Reading an antibody interface on the phage protein ybcO

The target is putative nuclease ybcO from Enterobacteria phage 82: MADLRKAARGRECQVRIPGVCNGNPETSVLAHIRLTGLCGTGTKPPDLIATIACSACHDEIDRRTHFVDAGYAKECALEGMARTQVIWLKEGVIKA

The starting antibody Fv, numbered sequentially along each chain, is: VH: QITLKESGPTLVKPTQTLTLTCTVSGFEDDDDEIHWIRQPPGKALEWLGVINDLGITIYNAAFMSRLTITKDNSKNQVVLTMNNMDPVDTATYYCARLDEELRVLDYWGQGTLVTVSS VL: DIQMTQSPSSLSASVGDRVTITCKASQDIRKRLAWYQQKPGKAPKLLIYDASTRFTGVPDRFSGSGYGTDFTFTISSLQPEDIATYFCQQAFTLPQTFGQGTKLEIK

In silico complex, binder last:
């Protein structure tokens, strides 16, 4: 498995929360997504359950900031994860 | 009691920079956001931007090239700076608290009318 | 940006009348809609948030309903002190956006 955290650096944000996203790929990291029922109590999400996110979107989906509706932020995070996984597959970072 | 009060000049000439101060009191100084909102005469309210308790800011894209919001927690003040004022920027300017938990603008300052005219 | 379309733009009614104002969002905002009252020369006052929840101290004659894109604000029995402009606001995303307002007058 490729190092997904390293692969996420410098890439365009895939979360893209309107009004929040800063659009600066230099701030992008691999942001993990916590979903009820996919991670057992006390377990960490795998790097595959994550999205490329700029610093502003990362703060919002981790709820360090609360500028938009929480449910909407979660939807944007899930869409970001889907886009990120497609990027990983197309570039051969992961294999299905 | 939570109160907000805007202060600053009421007359500004075109091209000048507007600086308004929002003085807040009665906050527990932790979770709340301070928003700046303006209302041109006879028109709808326009959201300008927000600063949270950590100093993180988001600006309305329509104004972000000339807008700065800063915070001085030691003085309980939030400062709006808007560059290159134009007559179309004539409006009543408000600061308001957004309750993070309820996500409502529950406390507003009285507002200050800023006229941009030669 | 989410546009908030409010109607009517003005309304004249008698004391005791039921008044209804509508607000339509250009996209789904869930329940994240607020209603405000603004009297001339004064700051807005919050009346309703989350589409239907009255803010503290707001009289029972003020109510709201709706979800998604279509929202309604009602004054069940108009009082003389209700002369004001009323407007909606979405708090779903940034920038926050506001309806143009409904100017309410008493006949």
């Amino acid at each position: 498995m490729a190092d997904l955290r390293k692969a996420a650096r410098g890439r365009e944000c895939q979360v893209r929360i309107p009004g929040v996203c800063n659009g600066n790929p230099e701030t992008s990291v691999l942001a993990h997504i916590r979903l009820t029922g996919l991670c057992g109590t006390g377990t960490k999400p795998p790097d595959l359950i994550a999205t490329i996110a700029c610093s502003a979107c990362h703060d919002e989906i981790d709820r360090r900031t609360h500028f938009v509706d929480a449910g909407y932020a979660k939807e944007c995070a899930l869409e970001g994860m889907a886009r990120t996984q497609v990027i990983w597959l197309k570039e051969g970072v992961i294999k299905a | 009691q939570i109160t907000l009060k805007e202060s600053g000049p009421t007359l500004v000439k075109p091209t000048q920079t507007l600086t308004l101060t929002c003085t807040v009191s009665g906050f527990e100084d932790d979770d709340d956001e301070i928003h700046w909102i303006r209302q041109p005469p006879g028109k709808a309210l326009e959201w300008l931007g927000v600063i949270n308790d950590l100093g993180i800011t988001i600006y309305n894209a329509a104004f972000m090239s000339r807008l700065t919001i800063t915070k001085d927690n030691s003085k309980n003040q939030v400062v709006l700076t808007m560059n290159n004022m134009d007559p179309v920027d004539t409006a009543t300017y408000y600061c308001a608290r957004l309750d993070e938990e309820l996500r409502v603008l529950d406390y507003w300052g009285q507002g200050t009318l800023v006229t941009v005219s030669s | 940006d989410i546009q908030m379309t409010q109607s009517p733009s003005s309304l004249s009614a008698s004391v005791g009348d039921r008044v209804t104002i509508t607000c339509k969002a250009s996209q789904d905002i869930r329940k994240r809609l607020a209603w405000y009252q603004q009297k001339p020369g004064k700051a807005p006052k919050l009346l309703i948030y989350d589409a239907s929840t009255r803010f503290t101290g707001v009289p029972d004659r003020f109510s709201g309903s709706g979800y998604g894109t279509d929202f309604t604000f009602t004054i069940s029995s108009l009082q003389p002190e209700d002369i004001a402009t009323y407007f909606c606001q979405q708090a779903f995303t940034l920038p926050q956006t506001f309806g143009q307002g409904t100017k309410l007058e008493i006949k």

All structures and changes in binding described here come from a computer model that scores predicted interfaces, and none is measured.

What does VH E33H + VH I56V + VL F92Y do to the starting design, our first parent?

Prediction: The variant is about level with the parent, which stays. VH Val56 rests against target Phe67 as isoleucine did, while VH His33 loses the glutamate's contact with that ring. VL Tyr92 keeps the contacts with target Asp69 and Tyr72 and adds a hydrogen bond to target Glu75, so a new bond does not guarantee a net gain.

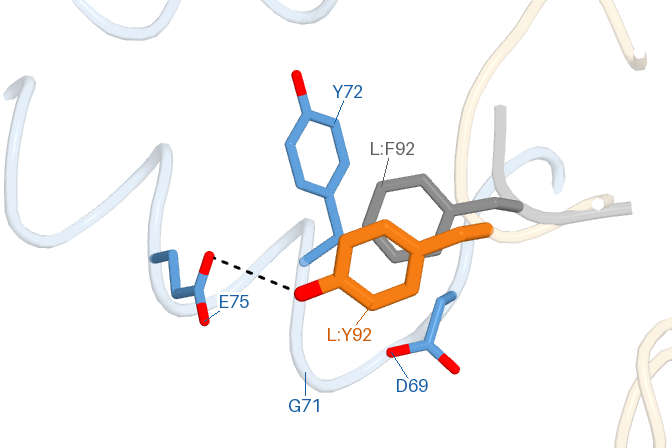
VL F92Y is shown with target Asp69, Gly71, Tyr72 and Glu75, with the old side chain gray, the new one orange and target residues blue. These views use one predicted model apiece and draw its polar contacts as dashes; the discussion ignores those that don't recur across predictions.

How does VH E100H + VH R103L + VL F92Q fare?

Prediction: It is far inferior by the score. In the parent's CDR-H3, VH Glu100 and Arg103 hydrogen-bond to target His66, while VL Phe92 in CDR-L3 lies against target Asp69 and Tyr72. With all three replaced, the model cannot place the antibody reliably, and no single swap can be blamed.

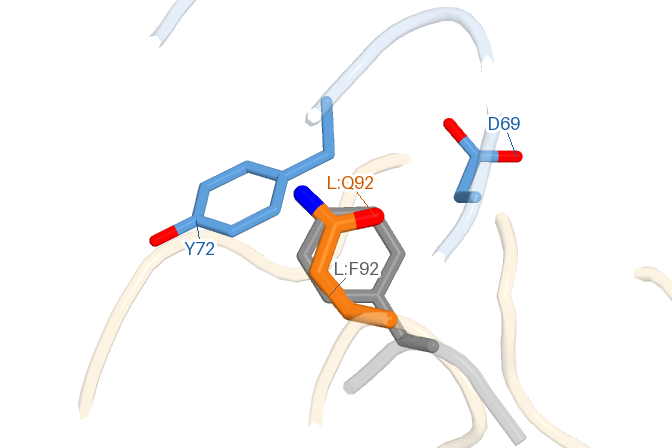
VL F92Q is shown with target Asp69 and Tyr72.

What about VH N52W + VH E100Y + VH R103Q?

Prediction: These swaps are predicted to destabilize the complex greatly. They change both hydrogen-bond partners of target His66 and put a bulky tryptophan where VH Asn52 meets target Phe67. Lost bonds or crowding could be responsible, but the pose is too uncertain to tell.

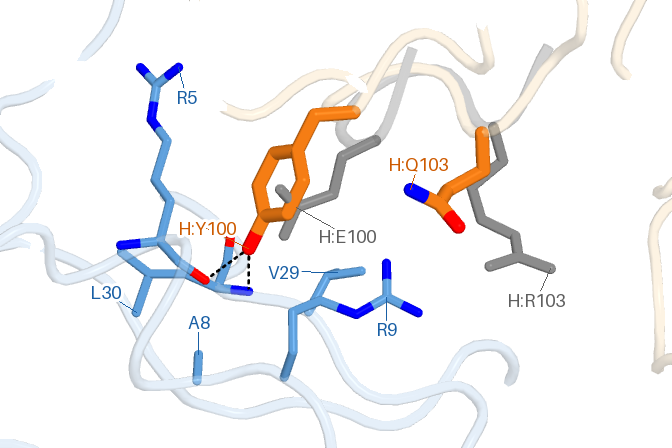
VH E100Y + VH R103Q is shown with target Arg5, Ala8, Arg9, Val29 and Leu30, the parent overlaid on the variant's pose.

Does VH E33V + VL T93W + VL L94H help or hurt?

Prediction: By the score, it is greatly inferior, with no dependable binding geometry. In the parent, VL Thr93 touches target Tyr72, and VL Leu94 and VH Glu33 both meet target Phe67. The new rings may fit poorly in this part of CDR-L3.

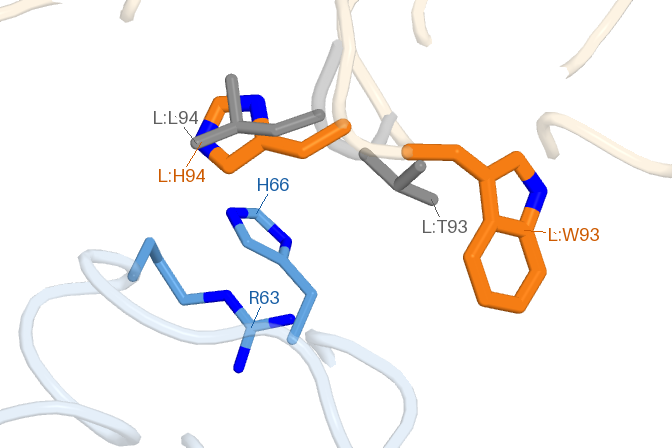
VL T93W + VL L94H appears with target Arg63 and His66, the parent overlaid on the variant's pose.

What follows from VH I58L + VH E100Y + VL F92R?

Prediction: Strong destabilization is predicted, and the pose is unresolved. The variant reshapes a contact with target Phe67, removes the glutamate that bonds to target His66, and puts a flexible cation where a ring lay against target Tyr72. Any of these could contribute.

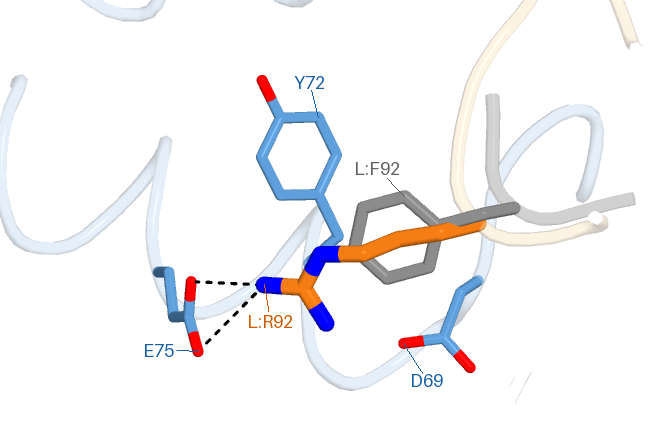
VL F92R is shown with target Asp69, Tyr72 and Glu75.

How does VH E33D + VH L54Y + VH I58N compare?

Prediction: It is superior by the score and becomes the parent. In CDR-H2, VH Asn58 keeps the isoleucine's contact with target Phe67 and adds a hydrogen bond to the backbone of target Gly19, which a hydrocarbon side chain cannot make. VH Asp33 only grazes target His66 and Phe67, and VH Tyr54 brushes target Arg64, where leucine had no lasting contact. Nearby, VH Asn52 gains a bond to the backbone of target Arg64, and VH Ile56 reaches target Thr65. The new amide plausibly helps, though the swaps arrive together.

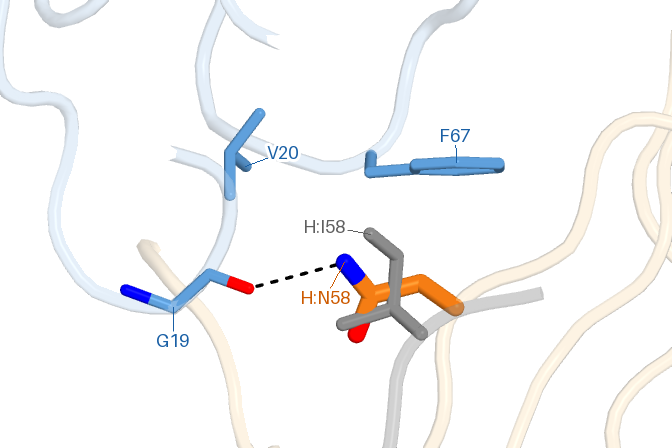
VH I58N is shown with target Gly19, Val20 and Phe67.

What happens with VH D33I + VH Y54D + VH N58L?

Prediction: The variant is far inferior by the score. VH Leu58 sits against target Val20 and Phe67 but gives up the bond to target Gly19. VH Ile33 and Asp54 make no lasting contact, and the neighboring contacts with target Arg64 and Thr65 disappear. Nonpolar contact appears not to repay these losses.

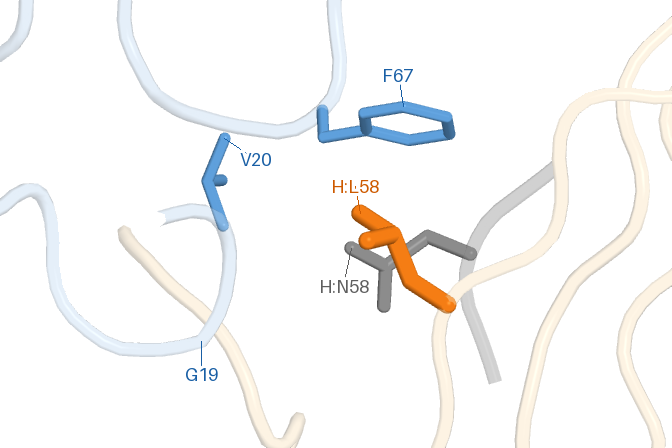
VH N58L is shown with target Gly19, Val20 and Phe67.

Where does VH D33N + VL T93L + VL L94V land?

Prediction: It is predicted to stabilize the complex, and all three swaps carry forward. In the parent, VL Thr93 bonds to the backbone of target Pro18 and touches target Val68. Leucine gives up that bond but spans target Val68 and Tyr72, which may suit their nonpolar surfaces better. VL Val94 preserves the contacts with target Gly19 and Phe67, while VH Asn33 in CDR-H1 has no steady partner. The individual contributions are unknown.

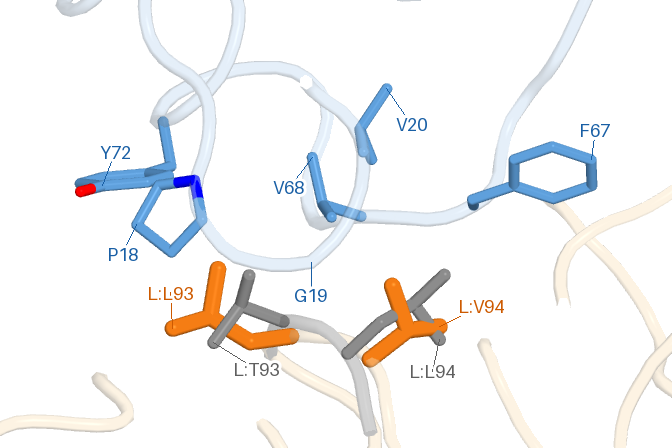
VL T93L + VL L94V is shown with target Pro18, Gly19, Val20, Phe67, Val68 and Tyr72.

What does VH E100I do alone?

Prediction: This swap is predicted to destabilize the complex sharply. Isoleucine still touches target His66 but cannot hydrogen-bond to it. VH Arg103 loses its bonds to the backbone of target His66 and Phe67 and sits near the like-charged target Arg63, and VH Asn52 loses its bond to target Arg64. The glutamate may therefore help position VH Arg103 and offset its charge.

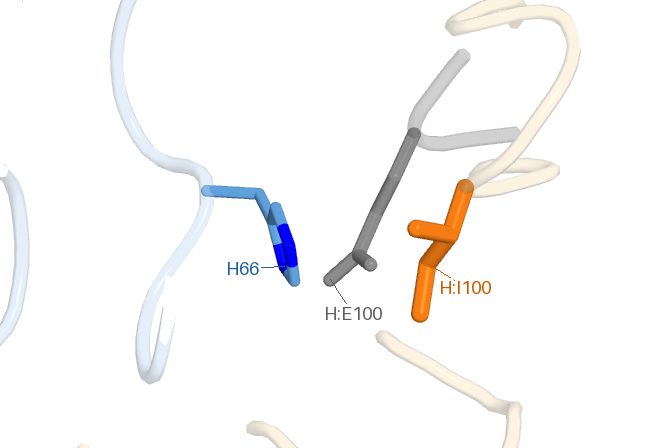
VH E100I is shown with target His66.

How about VH E100H + VL F92N + VL V94I?

Prediction: The score puts it far below the parent. The swaps alter side chains that meet target His66, Tyr72 and Phe67, respectively. No trustworthy pose emerges, so new contacts cannot explain the drop.

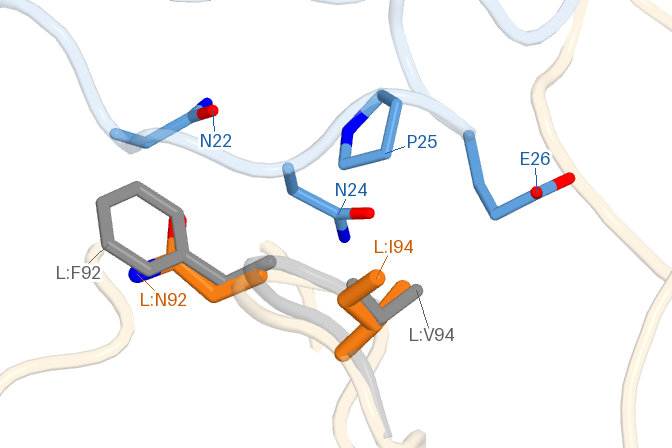
VL F92N + VL V94I appears with target Asn22, Asn24, Pro25 and Glu26, the parent overlaid on the variant's pose.

What is the effect of VH N52S?

Prediction: It is slightly superior by the score and becomes the parent. VH Asn52 bonded to the backbone of target Arg64, whereas the shorter serine has no persistent target contact. The contacts do not explain the small gain, but they suggest that this bond is dispensable.

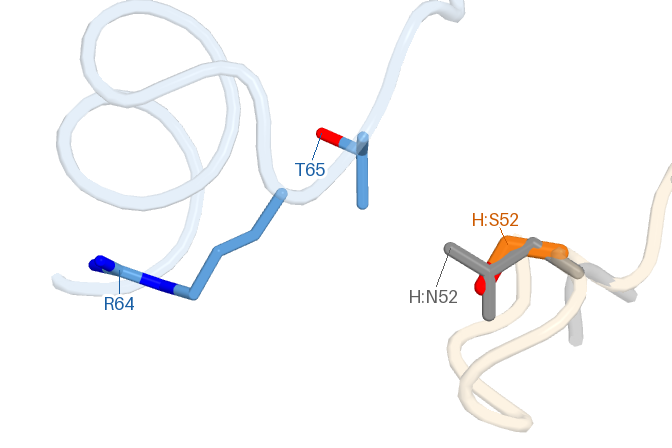
VH N52S is shown with target Arg64 and Thr65.

How does VH L98F fare?

Prediction: Modelled stability is essentially unchanged, and the parent stays. Neither side chain at this CDR-H3 position steadily reaches the target. VH Arg103 gains a bond to the backbone of target Val68 and contact with target Asp69, without evident benefit.

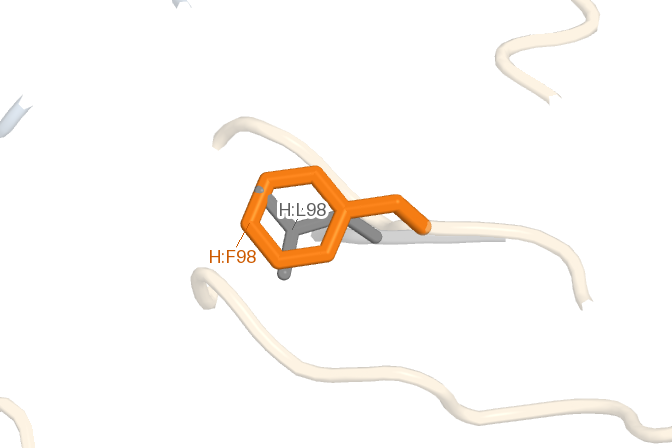
VH L98F is shown with no target residue close enough to draw.

What comes of VH N58A?

Prediction: The swap is predicted to destabilize the complex. Alanine still meets target Phe67 but loses the bond to the backbone of target Gly19, and new CDR-H2 contacts with target Asp59, Arg64 and Phe67 do not compensate. This isolated swap supports the inference that the amide of VH Asn58 matters.

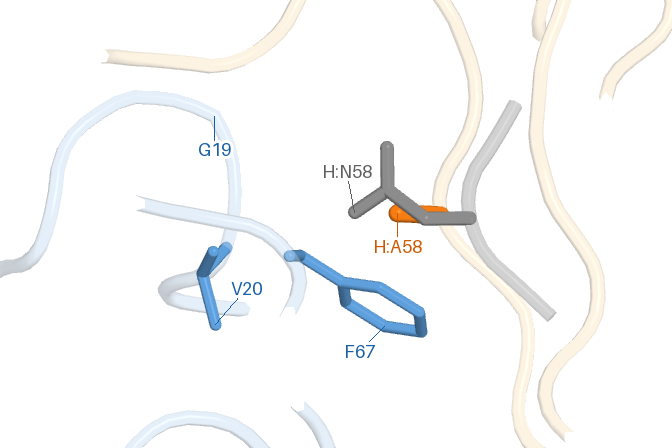
VH N58A is shown with target Gly19, Val20 and Phe67.

What does VH E100I do now that the parent carries VH Ser52?

Prediction: It is again far inferior by the score. This time the antibody has no reliable placement, but the result agrees with a need for the glutamate's bond to target His66, or its charge, in this setting.

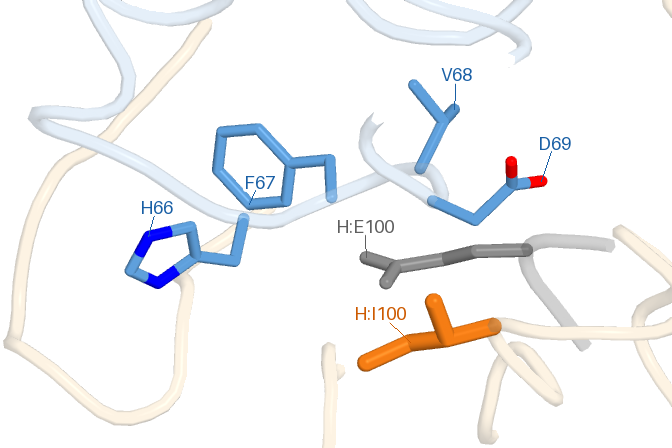
VH E100I appears with target His66, Phe67, Val68 and Asp69, the parent overlaid on the variant's pose.

What about VH Y54E + VH E100I + VH R103H?

Prediction: The variant roughly ties with the parent and is not kept. VH Ile100 touches target His66 without a hydrogen bond, and VH His103 keeps contact with target Val68 but loses the arginine's backbone bonds. VH Glu54 skims target Arg64 as tyrosine did, and VL Arg32 settles against target Asp69. The accompanying swaps evidently offset the isoleucine's cost. Perhaps the glutamate matters less without the arginine's charge to balance, although the part played by VH Y54E is not separated.

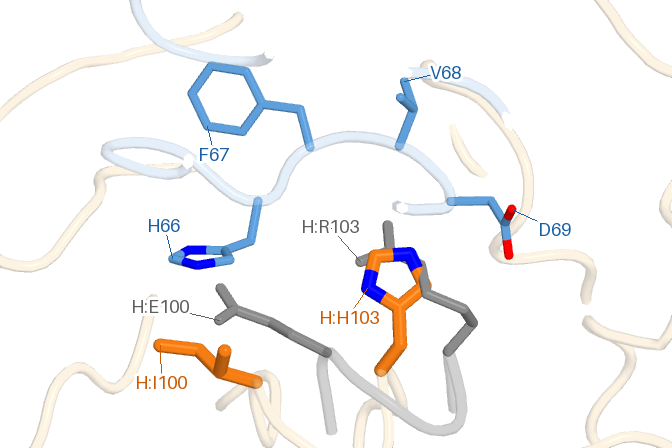
VH E100I + VH R103H is shown with target His66, Phe67, Val68 and Asp69.

Where does VH N58M + VH E100Y + VL V94Y stand?

Prediction: A large destabilization is predicted, and the pose is uncertain. The side chains that bond to target Gly19 and His66 are both replaced, and a large ring takes the place of the compact VL Val94 beside target Phe67. Lost bonds and crowding are both plausible causes.

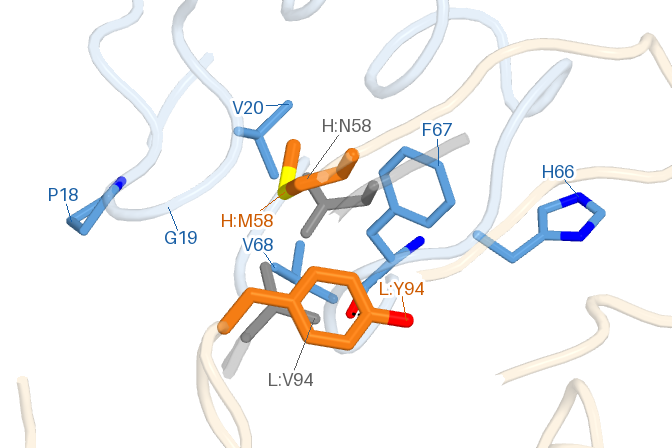
VH N58M + VL V94Y is shown with target Pro18, Gly19, Val20, His66, Phe67 and Val68.

Does VH T57I + VL R32I + VL V94S help or hurt?

Prediction: It is greatly inferior by the score and yields no credible pose. VL Arg32 in CDR-L1 had formed a salt bridge with target Asp69, which isoleucine cannot do, and serine offers less nonpolar surface to target Phe67 than valine. VH Thr57 only grazed that ring, so the VL swaps are the likelier, though unproven, causes.

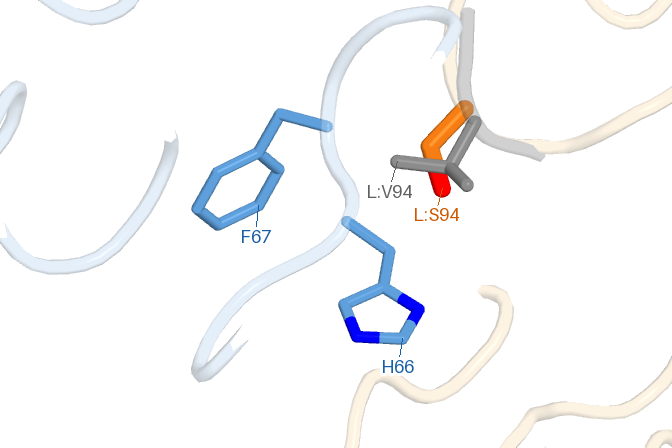
VL V94S appears with target His66 and Phe67, the parent overlaid on the variant's pose.

What does VH R103V do?

Prediction: The score hardly moves, and the parent stays. Valine just brushes target His66, losing the arginine's backbone bonds and its contact with target Val68. Meanwhile VH Tyr54, VH Ile56 and VL Arg32 settle against target Arg64, Asp59 and Asp69, respectively, which may compensate.

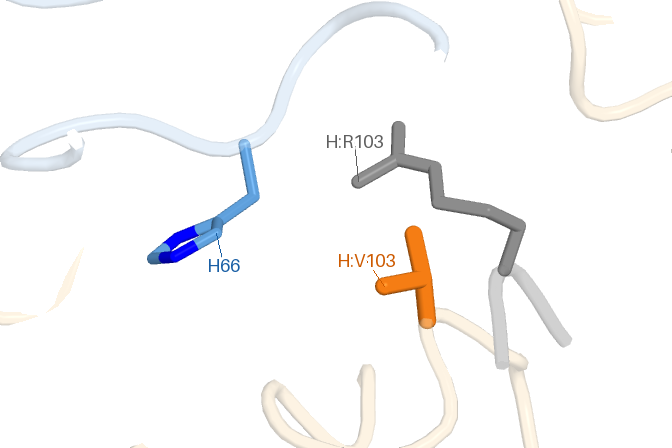
VH R103V appears with target His66, the parent overlaid on the variant's pose.

The best design overall carries VH E33N + VH N52S + VH L54Y + VH I58N + VL T93L + VL L94V. It is far superior to the start by the score, and its interface is predicted with confidence.

Its sequence is: VH: QITLKESGPTLVKPTQTLTLTCTVSGFEDDDDNIHWIRQPPGKALEWLGVISDYGITNYNAAFMSRLTITKDNSKNQVVLTMNNMDPVDTATYYCARLDEELRVLDYWGQGTLVTVSS VL: DIQMTQSPSSLSASVGDRVTITCKASQDIRKRLAWYQQKPGKAPKLLIYDASTRFTGVPDRFSGSGYGTDFTFTISSLQPEDIATYFCQQAFLVPQTFGQGTKLEIK

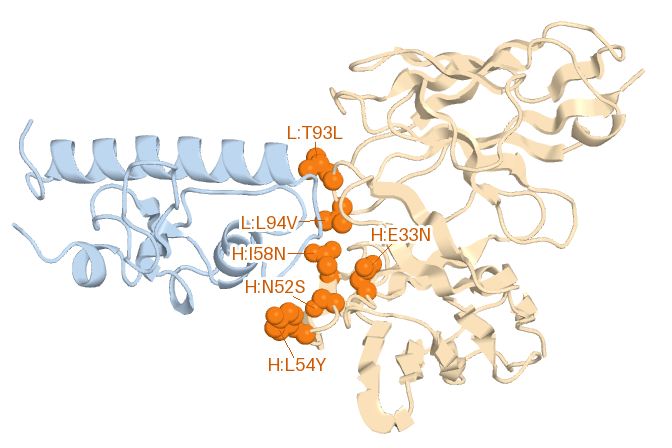
The whole final complex is shown with the target pale blue, the binder pale orange and the side chains that differ from the start as orange spheres.

The predictions favor a binder that surrounds the target loop from Thr65 to Asp69. Target Phe67 is the center, enclosed by modestly sized side chains at VH Val50, Ile56 and Asn58 and VL Val94. Asparagine is preferred at VH 58, apparently because it also bonds to the backbone of target Gly19. Glutamate is favored at VH 100, facing target His66, at least while VH 103 is arginine. That arginine, despite its bonds, can give way to valine with little predicted change.

On the VL side, the favored design has an aromatic ring at 92 against target Asp69 and Tyr72, leucine at 93 across target Val68 and Tyr72, and arginines at 30 and 32 paired with target Glu75 and Asp69. These preferences rest on contacts and combined swaps, so they are less certain. The predictions argue against removing the VH Asn58 amide or replacing VH Glu100 alone with a nonpolar residue and, more tentatively, against rings at VL 94, nonaromatic polar residues at VL 92 and loss of the positive charge at VL 32.